Researcher: The target is a bacterial DUF1905 domain-containing protein: MGEMTFEFEAQLWLYPGDAAWHFITLPREIAEEIRFFCPRRGAGWGSVRVEACIGASRWRTSVFPDKQSASFVLPVKAEIRKREKLAAGQTCRLSIFFEA

The starting design is an 83-residue minibinder: NPSKALAERAASRLRSLFKIAKKAPSEETLEQIEATSKWFAQNGLREEASKLLIELGKDPDMESLAMMLSFLFDKEAEDIANQ

Predicted complex (target, then binder):
């Protein structure tokens, strides 16, 4: 399976709590493609390893399925937010790279 | 209700699994981490799990994993509360 790339815009949102963790929710259309091309493995929660890119920053992470949004959520760690000067409420342009 | 000793052993297991995942992440290790985190939610140990995940997330290499598990834990706790 070659590399698959998805490019999209999505809003960075703040997860409630003391740690000030931030996430992006993938557009539903992209989530449908991920589910189609990446069938669930084992009995786990269905996380999918990806490489994400925002601006000049590229990092390895996972996307996690979320029933409420019928999509996946992607964590955006503090290092990336500082480097790319991101704040909650901003729309970010992202690329995610997936390897099966 | 789990005993304090059992909760402490579960916390120790989660710390150990994070160390393994940092060195050599594998699907099996991540599944064990997820299962251990769910155990905290299912046993009413939300505050203990939250503190532990915040602590583990201070390591920049593990921050994203701690973030995902905190999200997963809160969704499991929400599901239990809505039953």
């Amino acid at each position: 399976m070659g590399e698959m790339t998805f490019e999209f815009e999505a809003q960075l949102w703040l997860y409630p709590g003391d740690a000030a963790w931030h996430f992006i929710t993938l557009p539903r259309e992209i989530a449908e493609e991920i589910r189609f091309f990446c069938p669930r493995r084992g009995a786990g929660w269905g996380s999918v390893r990806v490489e994400a890119c925002i601006g000049a920053s590229r990092w390895r992470t996972s996307v996690f399925p979320d029933k409420q949004s019928a999509s996946f959520v992607l964590p955006v760690k503090a290092e990336i937010r500082k480097r790319e000067k991101l704040a909650a409420g901003q729309t970010c342009r992202l690329s995610i790279f997936f390897e099966a | 209700n789990p005993s304090k000793a059992l909760a402490e052993r579960a916390a120790s297991r989660l710390r150990s699994l994070f160390k393994i995942a940092k060195k050599a992440p594998s699907e099996e290790t991540l599944e064990q981490i997820e299962a251990t985190s769910k155990w905290f939610a299912q046993n009413g140990l939300r505050e203990e799990a939250s503190k532990l995940l915040i602590e583990l997330g201070k390591d920049p290499d593990m921050e994203s994993l701690a973030m995902m598990l905190s999200f997963l834990f809160d969704k499991e706790a929400e599901d239990i509360a809505n039953q």

What does the site look like?

Modeller: The target offers aromatic side chains, including Tyr15, Trp21, Phe23 and Phe64, to binder helix 4. Binder helix 2 meets a glycine-rich target loop carrying Trp45, flanked by Arg41 and Arg49. All structures and outcomes here are computed predictions, not laboratory measurements.

Researcher: Binder Glu27, in helix 2, rests against target Arg41. Does Glu27 to Asp weaken binding?

Modeller: It is predicted to strengthen it, in fact, and is carried forward. Asp27 forms salt bridges with target Arg41 and Arg49. The shorter side chain probably positions the same negative charge better.

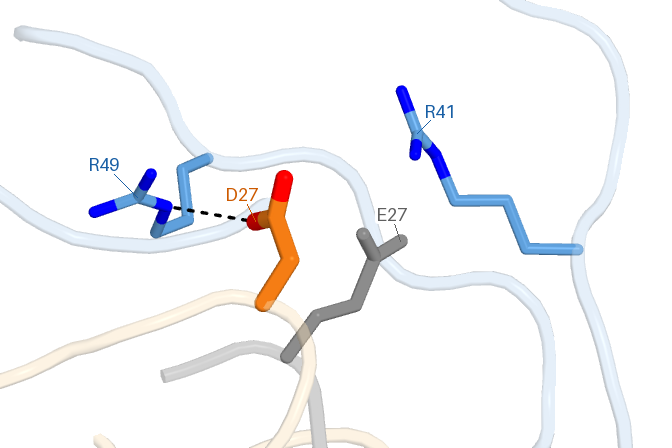
Glu27 to Asp, with the old side chain gray, the new one orange, and target Arg41 and Arg49 blue. These views use one predicted model apiece and draw its polar contacts as dashes; only those that persist from model to model count as bonds in the text.

Researcher: Binder Lys38 lies against target Trp45, and Pro60, in a binder loop, grazes target Lys77. Lys38 to Leu with Pro60 to Trp: gain, loss or wash?

Modeller: A large predicted loss. The mutant has no reliable placement on the target, so contacts cannot explain it or single out either mutation.

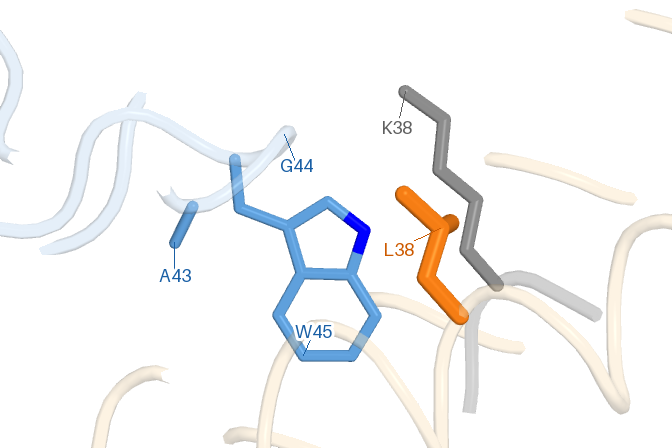
Lys38 to Leu beside target Ala43, Gly44 and Trp45.

Researcher: In binder helix 4, Met68 contacts target Ser47 and Phe64, while Phe73 skims target Trp45. How would you classify Met68 to Val with Phe73 to Thr?

Modeller: Predicted binding is about unchanged, so neither is kept. Val68 meets target Phe23 and Phe64, perhaps trading one nonpolar fit for another, and Thr73 stays peripheral.

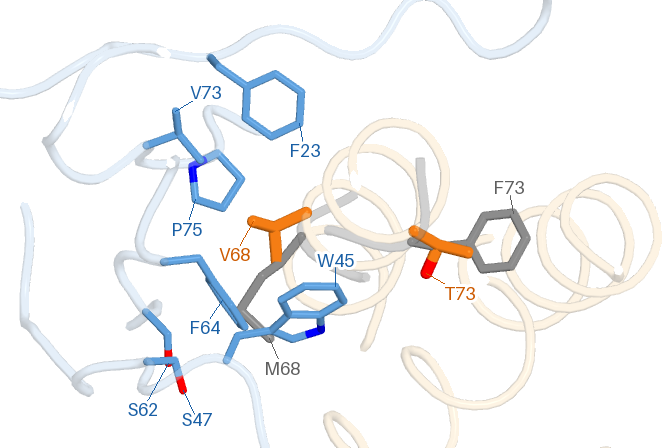
Met68 to Val and Phe73 to Thr, with target Phe23, Trp45 and Phe64.

Researcher: Binder Ala35 just reaches target Ala43, and binder Met67 nestles among target residues including Trp21, Phe23 and Pro75. Summarise Ala35 to Glu with Met67 to Glu.

Modeller: Reduced binding is predicted, with no dependable bound structure. A charge in the largely nonpolar surroundings of position 67 could be costly, but Glu35 may also contribute.

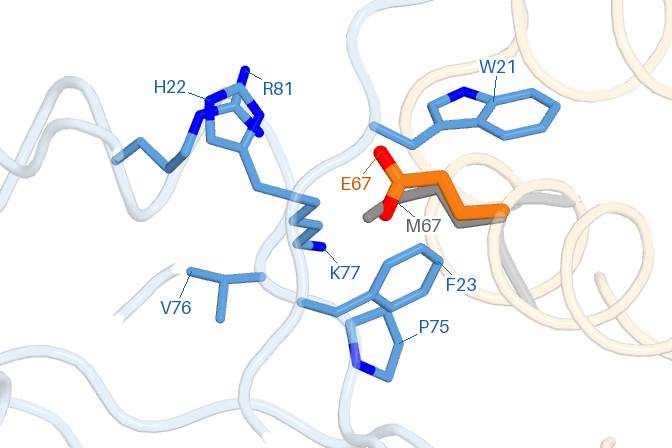
Met67 to Glu among target Trp21, Phe23, Pro75 and Lys77.

Researcher: Binder Glu34 hydrogen-bonds to target Ser47 and the backbone of Trp45 and Gly46. Is the Glu34 to Leu mutant a weaker binder?

Modeller: Not weaker, just about equivalent in the prediction, and it is not kept. Leu34 loses those bonds but leans on target Trp45, as binder Leu30 now does too, which may compensate.

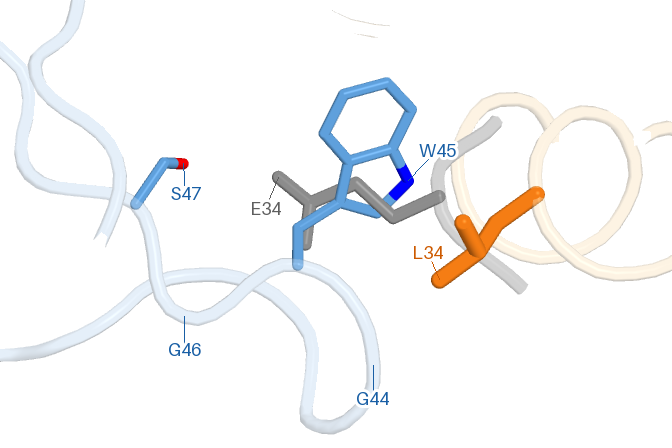
Glu34 to Leu beside target Gly44, Trp45, Gly46 and Ser47.

Researcher: Binder Asp74, in helix 4, touches and hydrogen-bonds to target Tyr15. Quick check on Asp74 to Ile: gain, loss or wash?

Modeller: A predicted loss. Ile74 contacts target Trp21 instead, while binder Ile54 leaves that ring and binder Met67 loses target Val76 and Lys77. The branched side chain may disturb nearby packing.

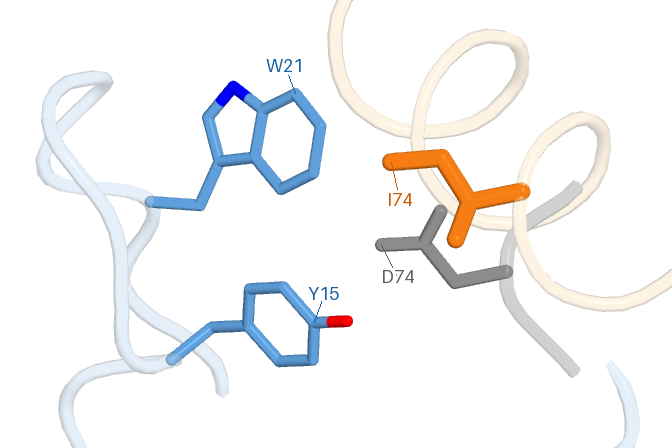
Asp74 to Ile with target Tyr15 and Trp21.

Researcher: Binder Phe71 sits among target Trp13, Tyr15, Phe23, Phe64, Asp66 and Val73. Is binding increased, decreased or unchanged by Phe71 to Leu?

Modeller: Decreased, by prediction. Of those partners, Leu71 keeps only Tyr15 and Phe23. It probably cannot fill this aromatic pocket as a broad, flat ring does.

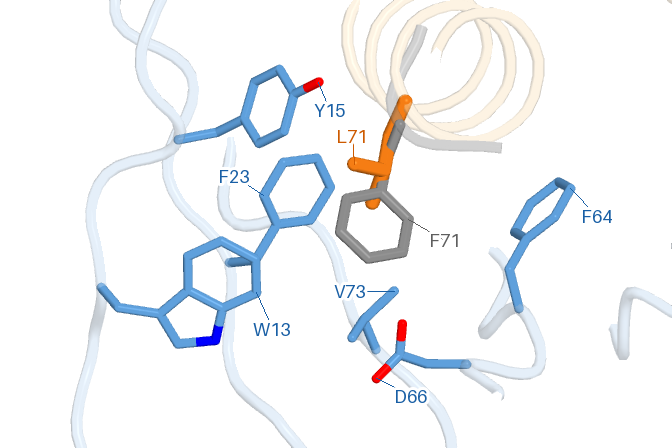
Phe71 to Leu among target Trp13, Tyr15, Phe23 and Phe64.

Researcher: Binder Met67 spans target Trp21 to Phe23 and Pro75 to Lys77, a helical turn from binder Phe71 in its pocket. Sum up Met67 to Ala with Phe71 to Tyr.

Modeller: Enhanced predicted binding, and both join Asp27. Tyr71 retains the aromatic contacts and hydrogen-bonds to target Asp66. Ala67 keeps target Trp21 and Phe23, and binder Ser70 gains a hydrogen bond to that tryptophan. The new hydroxyl plausibly helps, but the credit cannot be divided.

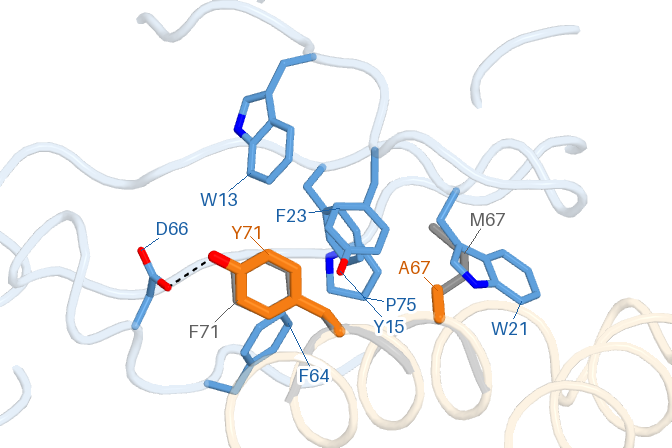
Met67 to Ala and Phe71 to Tyr, with target Trp21, Phe23 and Asp66.

Researcher: Binder Met68 still lies against target Ser47 and Phe64. Might Met68 to Gly make binding weaker?

Modeller: No, it is predicted to be far stronger, making this the best design so far. Gly68 hardly contacts the target, but binder Leu65 and Leu69 now reach target Phe64, and binder Tyr71 exchanges that ring for target Val73. Removing the side chain may let helix 4 settle in a way that valine did not allow.

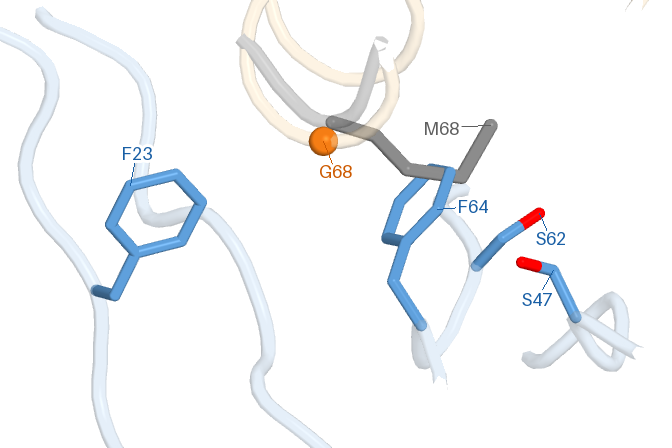
Met68 to Gly near target Phe23, Ser47 and Phe64.

Researcher: Binder Lys38 touches target Trp45 and bonds to the Ala43 backbone, near the like charge of Arg40. Binder Leu72 contacts target Trp45, Phe64 and Pro65. Is Lys38 to Asp with Leu72 to Phe a gain, loss or wash?

Modeller: A loss in predicted binding. Asp38 hydrogen-bonds to target Trp45, but Phe72 misses target Phe64, and binder Leu30 and Glu34 shed contacts. Either mutation might unsettle helix 2.

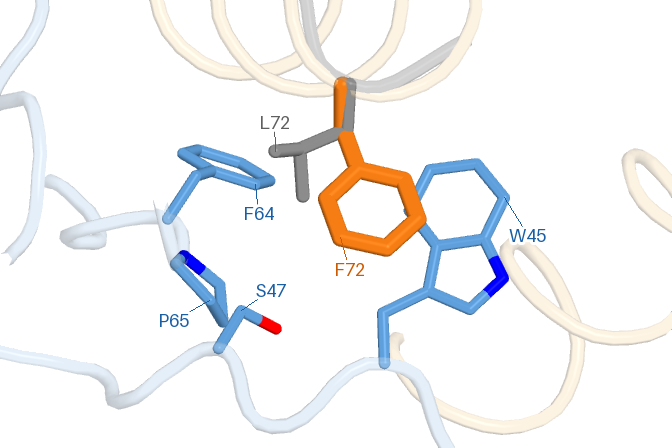
Leu72 to Phe with target Trp45, Phe64 and Pro65.

Researcher: In binder helix 4, Phe73 and Asp79 only brush target Trp45 and Lys67, respectively. Classify Phe73 to Val with Asp79 to Glu.

Modeller: Predicted binding is increased, and both are kept. Binder Val73 remains marginal, while Glu79 forms a salt bridge with target Lys67, and binder Ser70 bonds to target Trp21 again. Glutamate's longer reach is a likely reason, though no mutant isolates it.

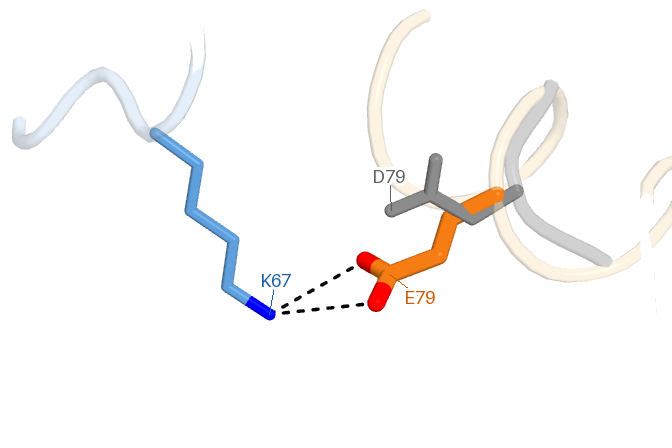
Asp79 to Glu beside target Lys67.

Researcher: Binder Ser37, in helix 2, rests on target Trp45. What is the consequence of Ser37 to Ala?

Modeller: Essentially unaltered predicted binding, so serine stays. Alanine touches the same ring, suggesting that the hydroxyl adds little.

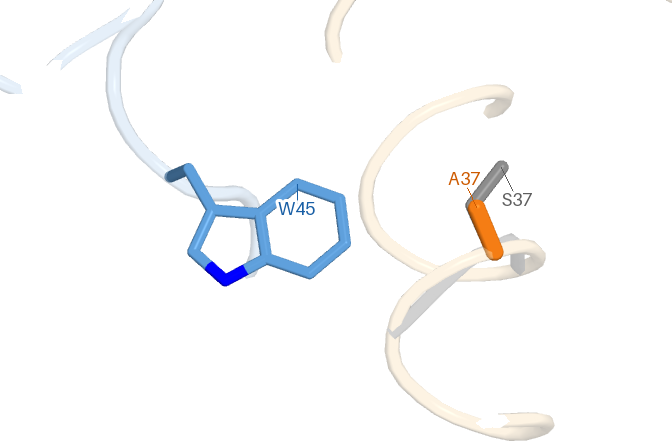
Ser37 to Ala beside target Trp45.

Researcher: Binder Asp74 still hydrogen-bonds to target Tyr15. Would Asp74 to Ala weaken binding?

Modeller: The prediction is roughly equivalent, and aspartate stays. Ala74 scarcely reaches that tyrosine, so the bond looks dispensable. Isoleucine's penalty may have come from its bulk, although that was in an earlier design.

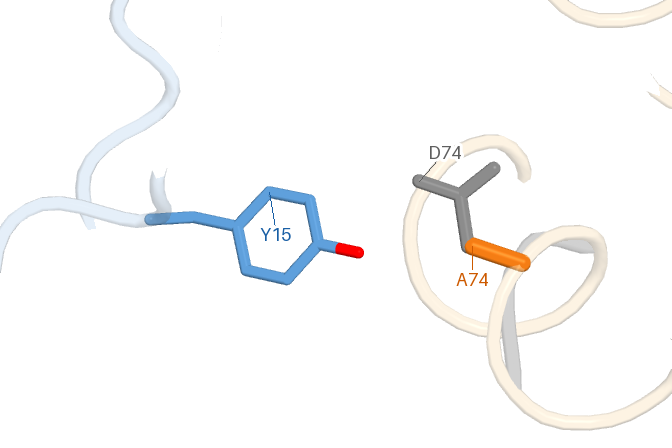
Asp74 to Ala beside target Tyr15.

Researcher: Binder Glu31 contacts target Arg41 and bonds to the backbone of Gly42 and Ala43. Glu31 to Lys: gain, loss or wash?

Modeller: A predicted wash, and not adopted. Lys31 loses those bonds and only grazes target Arg41. The contacts do not explain why reversing the charge costs so little.

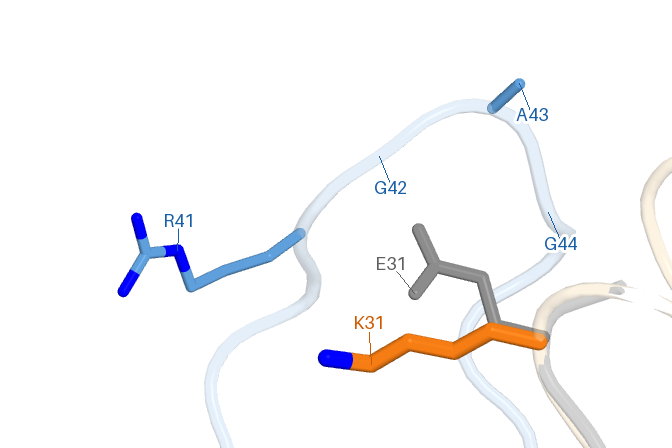
Glu31 to Lys near target Arg41, Gly42 and Ala43.

Researcher: Binder Glu34 bonds to the target backbone from Trp45 to Ser47, and binder Asp74 to target Tyr15. How does Glu34 to Arg with Asp74 to Leu classify?

Modeller: Predicted binding is greatly decreased. Arg34 keeps a bond to target Ser47 but loses the backbone bonds, and Leu74 touches target Tyr15 without bonding. Since leucine was tolerated at 34, arginine's size or charge may matter more than the lost bonds. Bulk at 74 could also contribute.

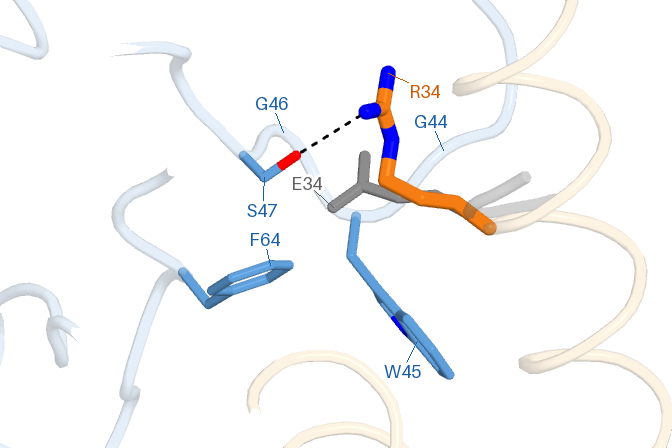
Glu34 to Arg beside target Gly44, Trp45, Gly46 and Ser47.

Researcher: Returning to binder Glu31 and its bonds to target Gly42 and Ala43, summarise Glu31 to Asp.

Modeller: Binding is expected to be about unaltered, so glutamate remains. Asp31 touches target Gly42 and bonds to the Gly44 backbone instead. As with lysine, the exact contacts seem unimportant.

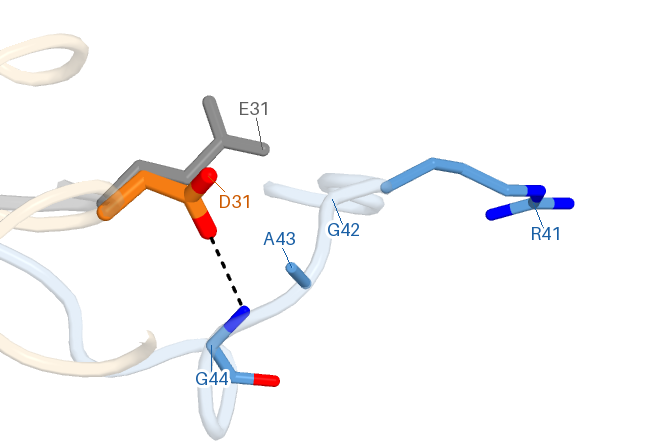
Glu31 to Asp near target Gly42, Ala43 and Gly44.

Researcher: Binder Leu30 meets target Ser47 and Arg49, and binder Leu72 meets target Trp45, Phe64 and Pro65. Does Leu30 to Met with Leu72 to Met give a weaker binder?

Modeller: Not weaker, just comparable in the prediction, and both leucines stay. Met30 keeps target Arg49, and Met72 keeps the same partners, probably because flexible methionine can adopt a leucine-like fit.

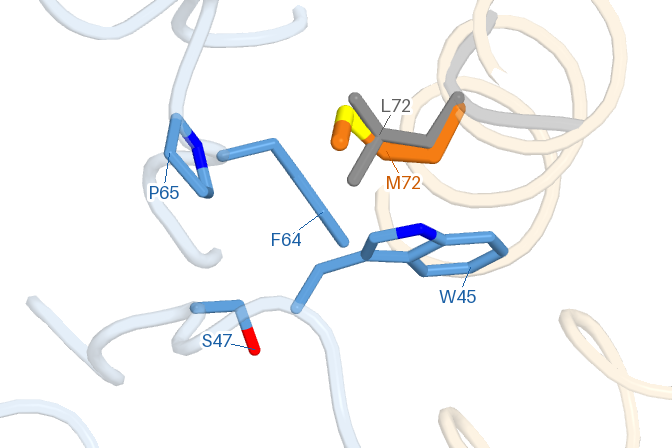
Leu72 to Met with target Trp45, Phe64 and Pro65.

Researcher: Which design is best overall?

Modeller: The one combining Glu27 to Asp, Met67 to Ala, Met68 to Gly, Phe71 to Tyr, Phe73 to Val and Asp79 to Glu. It has a confidently modelled interface and is predicted to bind far better than the start: NPSKALAERAASRLRSLFKIAKKAPSDETLEQIEATSKWFAQNGLREEASKLLIELGKDPDMESLAAGLSYLVDKEAEEIANQ

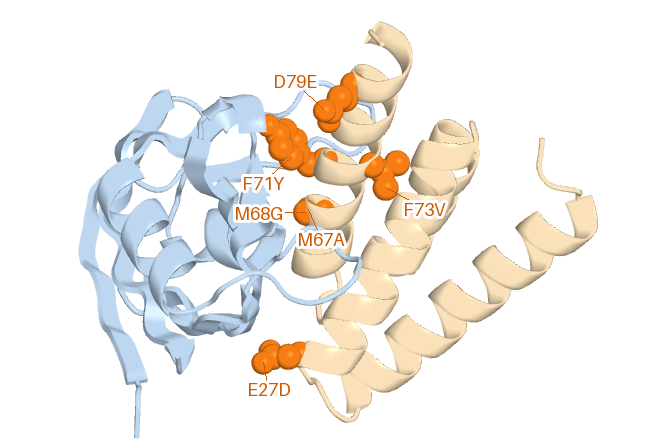
The final complex, with the target pale blue, the binder pale orange and side chains that differ from the start as orange spheres.

Researcher: What does this target want from a binder?

Modeller: The predictions favor a close fit of helix 4 against the target's aromatic surface: an aromatic ring at binder position 71, glycine at 68, and aliphatic side chains at 65, 69 and 72 around target Phe64. They also favor acids that reach the target's basic residues, Asp27 for Arg49 and Glu79 for Lys67. Binder Ala67, Tyr71, Val73 and Glu79 are supported only by paired mutations.

Binder positions 31 and 37 tolerate the changes tried, as 34 does leucine and 74 alanine. The predictions disfavor leucine at 71 and isoleucine at 74. With the blame less certain, they also argue against pairing Leu38 with Trp60, Glu35 with Glu67, Asp38 with Phe72, or Arg34 with Leu74.